The target is a DUF3194 domain-containing protein from Thermoprotei.

Target sequence: MDKRVREIGIKLEELDLDKLSAILEKVEREISNYLKEKIPRKAEYDLVLCIDRNDKITLYIDLRIIGIYDDIINYDRIVGDAINVARKAFEREIRKYRKDKGFPIRS

Starting nanobody, numbered sequentially along the chain: EVQLVESGGGLVQPGGSLRLSCAASGRSISSFIVAWFRQAPGQEREFVAGIRWSDGSTLYADSVRGRFTNSRDNSKNTLYLQMNSLRAEDTAVYYCAAGLGNLYALPYLGRFLDYWGQGTLVTVSS

The two are predicted to dock like this:
Amino acid sequence: MDKRVREIGIKLEELDLDKLSAILEKVEREISNYLKEKIPRKAEYDLVLCIDRNDKITLYIDLRIIGIYDDIINYDRIVGDAINVARKAFEREIRKYRKDKGFPIRS
Amino acid sequence: EVQLVESGGGLVQPGGSLRLSCAASGRSISSFIVAWFRQAPGQEREFVAGIRWSDGSTLYADSVRGRFTNSRDNSKNTLYLQMNSLRAEDTAVYYCAAGLGNLYALPYLGRFLDYWGQGTLVTVSS
């Protein structure tokens, strides 16, 4: 039930912090755009994105939707789908960075 | 690497004011969120105020909104916390911290911020 944590094991020395910040901004934009299409205009959301940088990079995502019609709209499913959008965006952007640096990637 | 050094703490009477400074050095912090946290004896560390360095957007804990003001000086790489209308409950060690995340993450980010200063003590007492 902890939908708030996704782990992507990338060694820290392979990414610079400015590039990682740019990736986070893109992830935030993509999940925001997804939510704008899926929840009512008057609904609000709280999105937490943060990076833990020990021996690997972990993206933590916490999303809560504060909305109307919660007896009709399955916000839990929308949250799960939105978190997957963010995860896929993060993985895609990390893969592009590794390809640009000449590191092998899996196709 | 980023080094953060806090200053400006001290003893002040209730209703008084202090300004804290957090000087950053080493690597550029232009891509970071930078924030103040505080910890009173026997309490958990709590978020106080934060700023996204790139655009100056700010976030405040409810307990300090309207009394504290966060600001930055890009030319000095320094974050400021102006604390007005101080109360005894504001007594704590104040820490400056910086790291990656979105601004809204700051109330939840304490353990995930990469860089921390050593803290500056603020005591509000008669």

All structures and binding outcomes here are predictions from modeled complexes, not measurements.

## Candidate 1

How does the starting nanobody fare with asparagine in place of Ser30, in CDR1?

Result: It ranks about the same, so the parent stays. Neither side chain makes lasting contact with the target, which probably explains the tie.

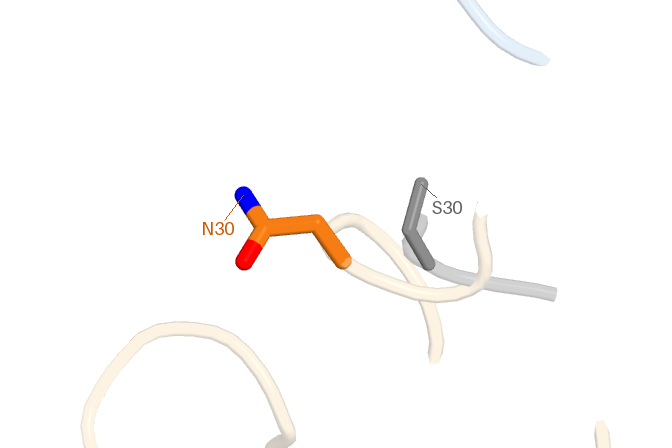
Asparagine in place of Ser30, with no target residue near enough to draw; close-ups show old side chains gray, new ones orange and target residues blue. Throughout, dashed lines are the polar contacts of just the one model drawn; some don't hold up in repeat predictions, and the text doesn't count them.

## Candidate 2

What follows from glutamate in place of Ser31 in CDR1, with asparagine in place of Tyr104 and phenylalanine in place of Tyr115 in CDR3?

Result: Predicted affinity rises, and this becomes the parent. Asn104 hydrogen-bonds to the target's Leu47 backbone and packs against Val48, residues the tyrosine only grazed. Phe115 settles against target Leu17, and binder Leu100 gains a backbone hydrogen bond with target Ile51. Glu31 keeps a hydrogen bond to target Ser21 but brings negative charge near Asp18. No single substitution can be credited.

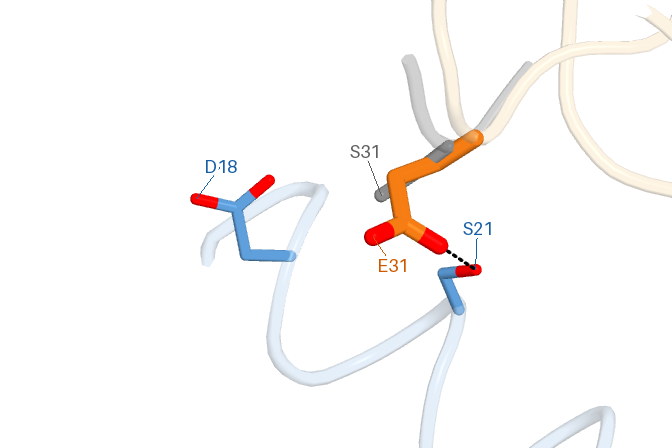
Glutamate in place of Ser31, with target Asp18 and Ser21.

## Candidate 3

How does CDR3 respond to isoleucine in place of Asn102 and aspartate in place of Ala105?

Result: Computed binding drops steeply, with no reliable pose. The parent's Asn102 hydrogen-bonds to the backbone of target strand residues Leu47 and Leu49, which isoleucine's side chain cannot do. Aspartate may also be unwelcome beside the target's nonpolar Val48 and Leu49.

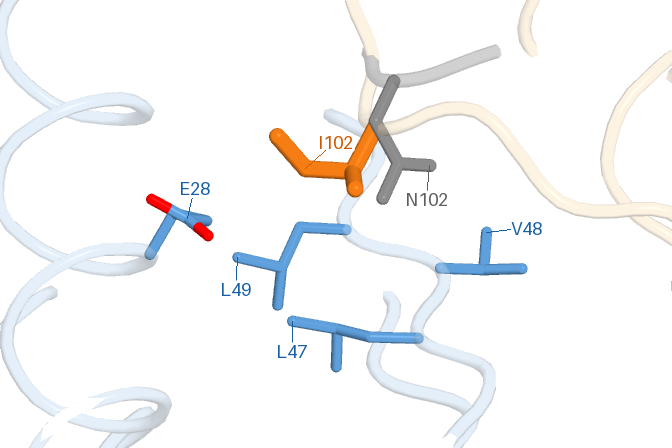
Isoleucine in place of Asn102, with target Glu28, Leu47, Val48 and Leu49.

## Candidate 4

What about serine in place of both Glu31 and Asn102?

Result: The calculation strongly disfavors the pair and finds no dependable binding arrangement. Serine can hydrogen-bond, but may be too short to bridge the target backbone as the amide of Asn102 does. This candidate alone cannot separate the two substitutions.

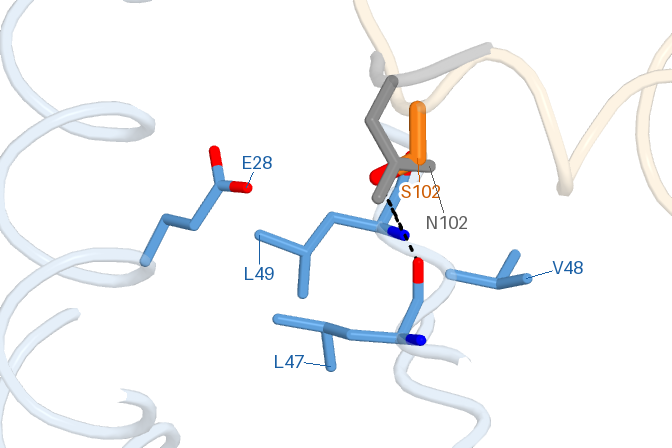
Serine in place of Asn102, with target Glu28, Leu47, Val48 and Leu49.

## Candidate 5

What happens in CDR3 with lysine in place of Gly101, tryptophan in place of Asn102 and aspartate in place of Tyr108?

Result: The candidate ranks far lower, and its placement is uncertain. Large side chains probably crowd the spot where Gly101 and Asn102 lie against target Leu49, while aspartate lacks the ring that Tyr108 rests on target Val48.

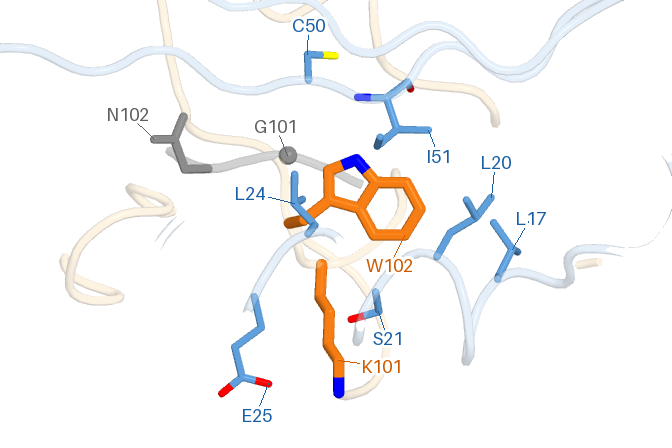
Tryptophan in place of Asn102 and lysine in place of Gly101, overlaid on the parent's pose near target Leu20, Leu24 and Cys50.

## Candidate 6

How do tryptophan in place of Leu100 and lysine in place of Phe112, both in CDR3, compare with the parent?

Result: Predicted affinity falls sharply, and no trustworthy complex emerges. Leu100 fits between the target's helix, at Leu17, Leu20 and Ser21, and its strand residue Ile51, where tryptophan may be too bulky. Lysine also removes the ring that Phe112 lays against target Asp52 and Tyr60.

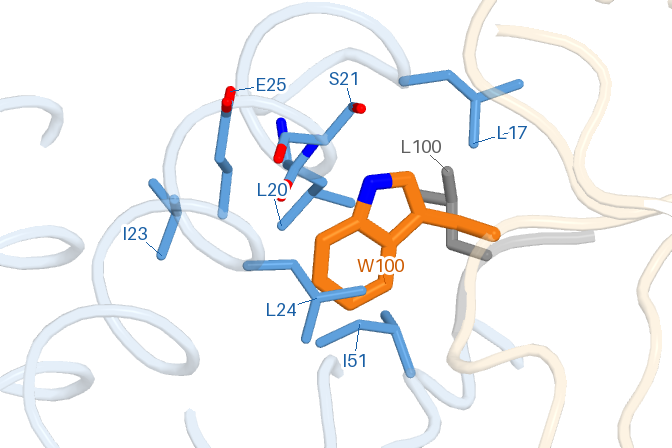
Tryptophan in place of Leu100, overlaid on the parent's pose near target Leu20, Ser21 and Ile51.

## Candidate 7

What is the effect of valine in place of Asn104 and tyrosine in place of Leu109, in CDR3?

Result: Computed binding goes down a long way, leaving the pose unresolved. Valine's side chain cannot reproduce the hydrogen bond to the target's Leu47 backbone, and tyrosine may not fit where leucine meets target Cys50 and Tyr60. Either could be responsible.

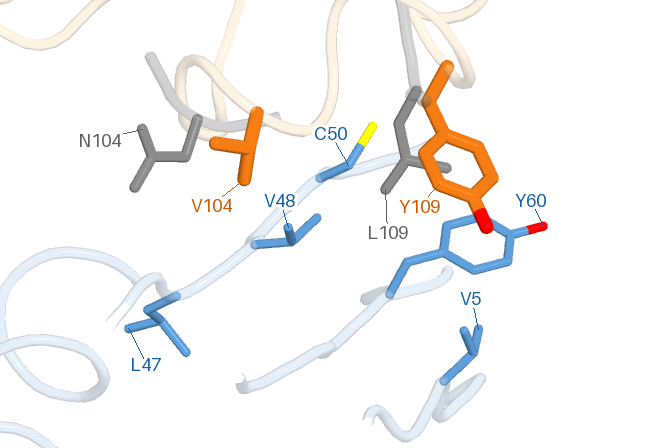
Tyrosine in place of Leu109 and valine in place of Asn104, with target Leu47, Val48, Cys50 and Tyr60.

## Candidate 8

Where do tryptophan in place of Phe32, in CDR1, and isoleucine in place of Leu100 leave the design?

Result: It ranks much lower, without a credible pose. Both parent residues touch target Leu17. The substitutions stay hydrophobic, so shape is the likely problem: tryptophan is larger, and isoleucine branches closer to the backbone.

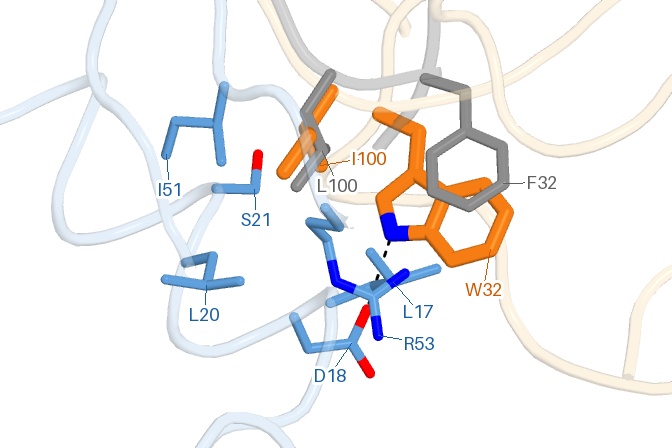
Isoleucine in place of Leu100 and tryptophan in place of Phe32, with target Leu17, Leu20, Ser21 and Ile51.

## Candidate 9

What comes of tyrosine in place of Arg52, in CDR2, and glutamine in place of Phe112?

Result: The calculation disfavors this candidate and cannot place it with confidence. Arg52 only brushes target Glu28, so losing the Phe112 ring from target Asp52 and Tyr60 seems the likelier cause, though it is not isolated.

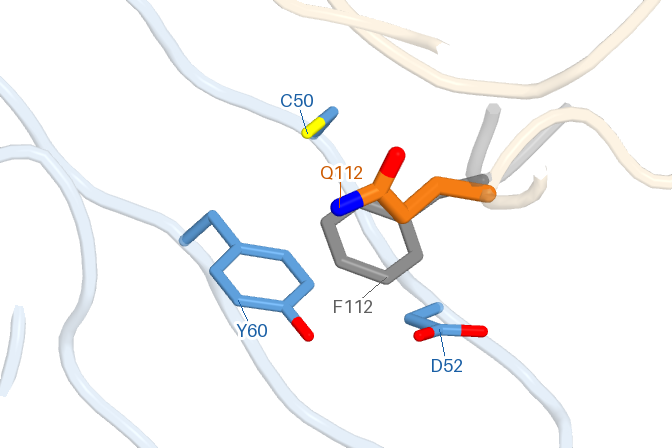
Glutamine in place of Phe112, with target Cys50, Asp52 and Tyr60.

## Candidate 10

What does serine in place of Glu31 do alone?

Result: Predicted affinity rises greatly, making this the parent. Restoring serine trades glutamate's hydrogen bond to target Ser21 for one to Asp18, and probably relieves charge repulsion. Binder Asn102 also gains a hydrogen bond to target Glu28. In hindsight, Candidate 4's drop points to the loss of Asn102.

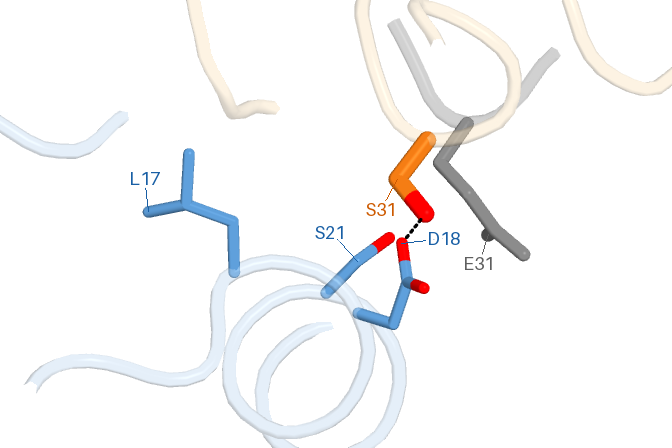
Serine in place of Glu31, with target Leu17, Asp18 and Ser21.

## Candidate 11

How does the design respond to phenylalanine in place of Tyr108 and leucine in place of Phe115?

Result: Computed binding is essentially unchanged, and the parent is kept. Phenylalanine covers target Val48 as tyrosine did, suggesting the hydroxyl is dispensable here. Either residue at binder position 115 merely skims target Arg53.

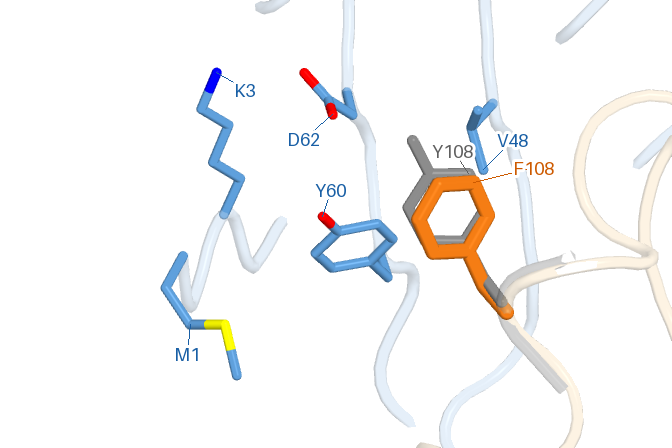
Phenylalanine in place of Tyr108, with target Val48, Tyr60 and Asp62.

## Candidate 12

What if methionine in place of Leu100 accompanies phenylalanine in place of Tyr108?

Result: This pair ranks far lower. Methionine touches more of the target helix, but the backbone hydrogen bond with target Ile51 disappears, as do the bonds from binder Ser31 to Asp18 and Asn102 to Glu28. Phe108 loses its hold on target Val48. Since Candidate 11 tolerated that phenylalanine, methionine is the stronger suspect.

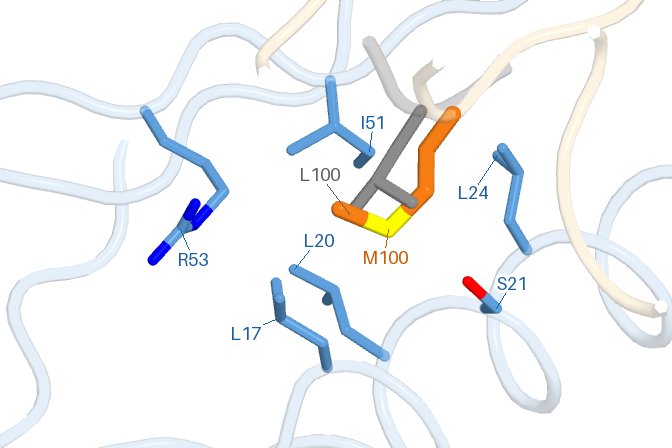
Methionine in place of Leu100, with target Leu17, Leu20, Ser21 and Ile51.

## Candidate 13

How does arginine in place of Asn104 fare?

Result: Predicted affinity holds level, so asparagine stays. Arginine still packs against target Val48 and exchanges the Leu47 backbone hydrogen bond for a salt bridge with Asp46. One polar link appears to compensate for the other.

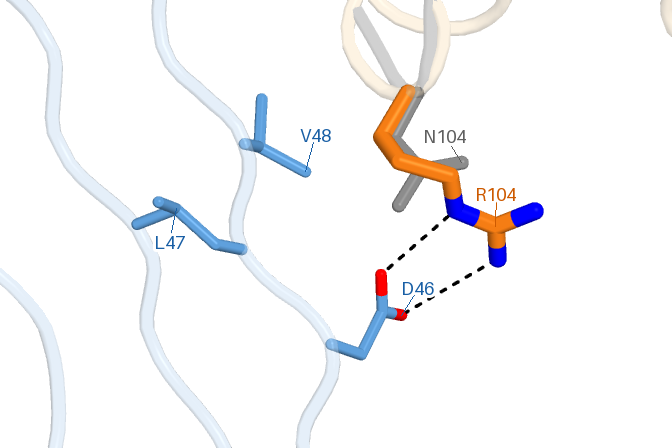
Arginine in place of Asn104, with target Asp46, Leu47 and Val48.

## Candidate 14

What follows from arginine in place of Tyr108 and tyrosine in place of Phe115?

Result: Computed binding goes down. Arg108 forms salt bridges with target Asp46 and Asp62 but gives up the packing on Val48, while Tyr115 makes only glancing contact. Exposed salt bridges may not repay the lost aromatic packing, although both substitutions could contribute.

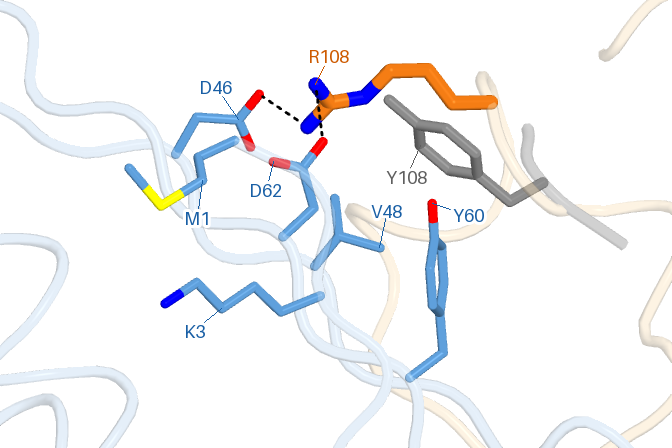
Arginine in place of Tyr108, with target Asp46, Val48 and Asp62.

## Candidate 15

What happens with tyrosine in place of Asn104, as in the starting nanobody?

Result: The calculation heavily disfavors it. Tyrosine hardly reaches target Leu47 and Val48 and offers neither asparagine's hydrogen bond nor arginine's salt bridge. Binder Leu100 also loses its backbone bond with target Ile51. This suggests Asn104 contributed to Candidate 2's gain.

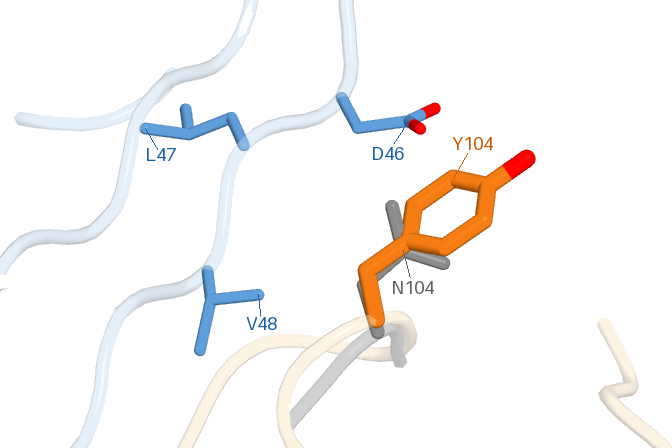
Tyrosine in place of Asn104, with target Asp46, Leu47 and Val48.

## Candidate 16

What is the outcome of leucine in place of both Phe32 and, in CDR3, Asp114?

Result: The candidate ranks higher and becomes the parent. Leu32 maintains contact with target Leu17. Whereas Asp114 only grazed target Ile51, Leu114 packs against Leu12 and Arg53, and binder Arg27 gains a hydrogen bond to the target's Leu15 backbone. Added hydrophobic contact plausibly helps, but neither leucine is tested alone.

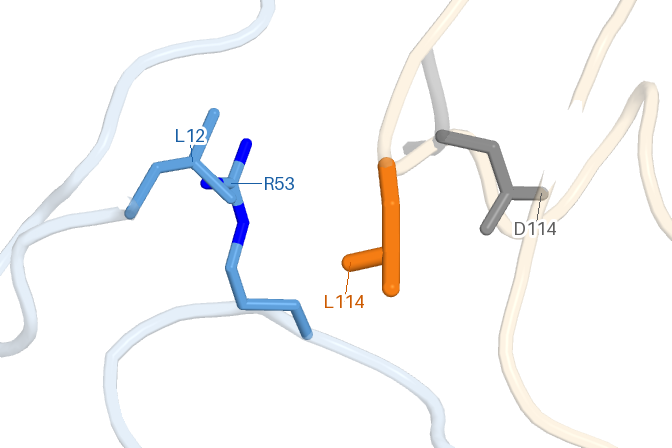
Leucine in place of Asp114, with target Leu12 and Arg53 and the parent overlaid on the new pose.

## Candidate 17

What does asparagine in place of Gly101 do?

Result: Predicted affinity falls steeply. Glycine lay lightly against target Leu24, Leu49 and Cys50. Asparagine packs on Cys50, but binder Asn102 loses its hydrogen bond to target Glu28, and Asn104 its bond to Leu47. The added side chain probably shifts the loop.

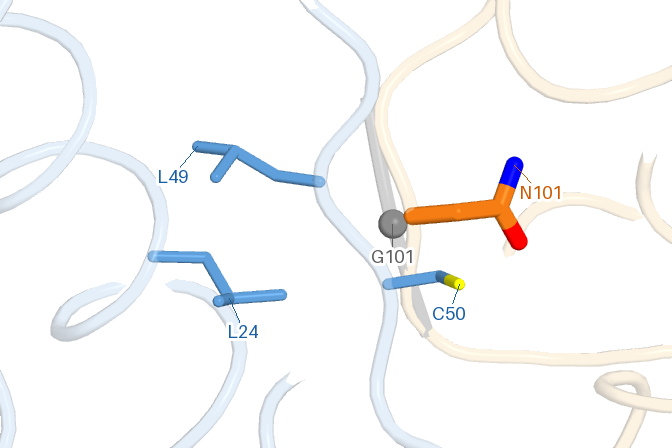
Asparagine in place of Gly101, with target Leu24, Leu49 and Cys50.

## Candidate 18

How do glycine in place of Leu113, in CDR3, and tyrosine in place of Phe115 fare?

Result: Computed binding goes up, and both substitutions are kept. Leu113 had scarcely touched target Arg53, and glycine makes no steady contact. Tyr115 retains target Leu12 but leaves Leu17. These local changes do not explain the gain, though the loop may settle differently, since binder Tyr108 now hydrogen-bonds to target Asp62 and Asn102 packs against Val48.

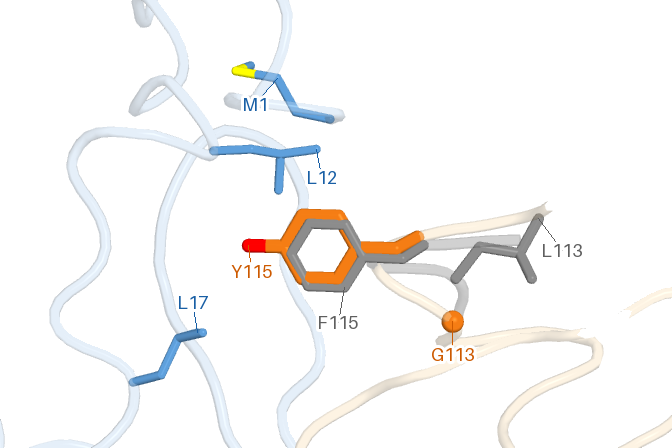
Tyrosine in place of Phe115 and glycine in place of Leu113, with target Met1, Leu12 and Leu17.

## What the predictions favor

Candidate 18 is the best design overall, ranking far above the start with a confidently modeled interface. It differs from the start at Leu32, Asn104, Gly113 and Leu114.

Final sequence: EVQLVESGGGLVQPGGSLRLSCAASGRSISSLIVAWFRQAPGQEREFVAGIRWSDGSTLYADSVRGRFTNSRDNSKNTLYLQMNSLRAEDTAVYYCAAGLGNLNALPYLGRFGLYWGQGTLVTVSS

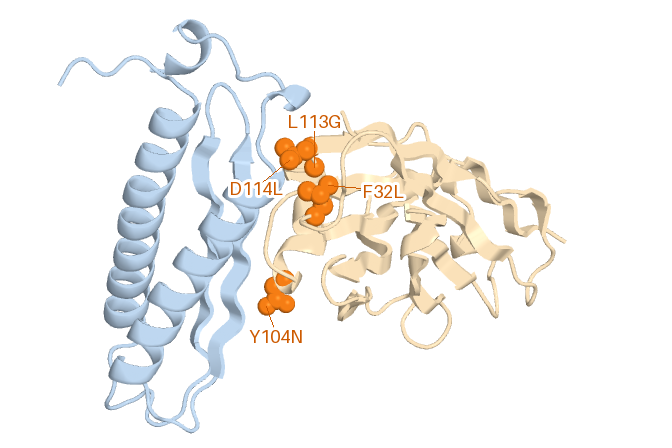
The final complex, with the target pale blue, the binder pale orange and side chains that differ from the start as orange spheres.

The predictions favor a CDR3 that hydrogen-bonds along the target strand from Leu47 to Ile51. On the binder, that means leucine at 100 against target Leu20 and Ile51, glycine at 101, and asparagine at 102 reaching the strand's backbone. Position 104 suits asparagine or arginine, each with a polar partner.

Around this core, the calculation favors aromatic rings at binder positions 108 and 112, over target Val48 and Tyr60, and serine at 31 facing target Asp18. Leucines at 32 and 114, supported only as a pair, cover target Leu17 and Leu12.

The modeled outcomes argue against negative charge near target Asp18, asparagine at binder position 101 and tyrosine at 104. They also discourage replacing Leu100 or Asn102, or trading the rings at 108 and 112 for polar or charged groups, although that evidence comes from combined substitutions.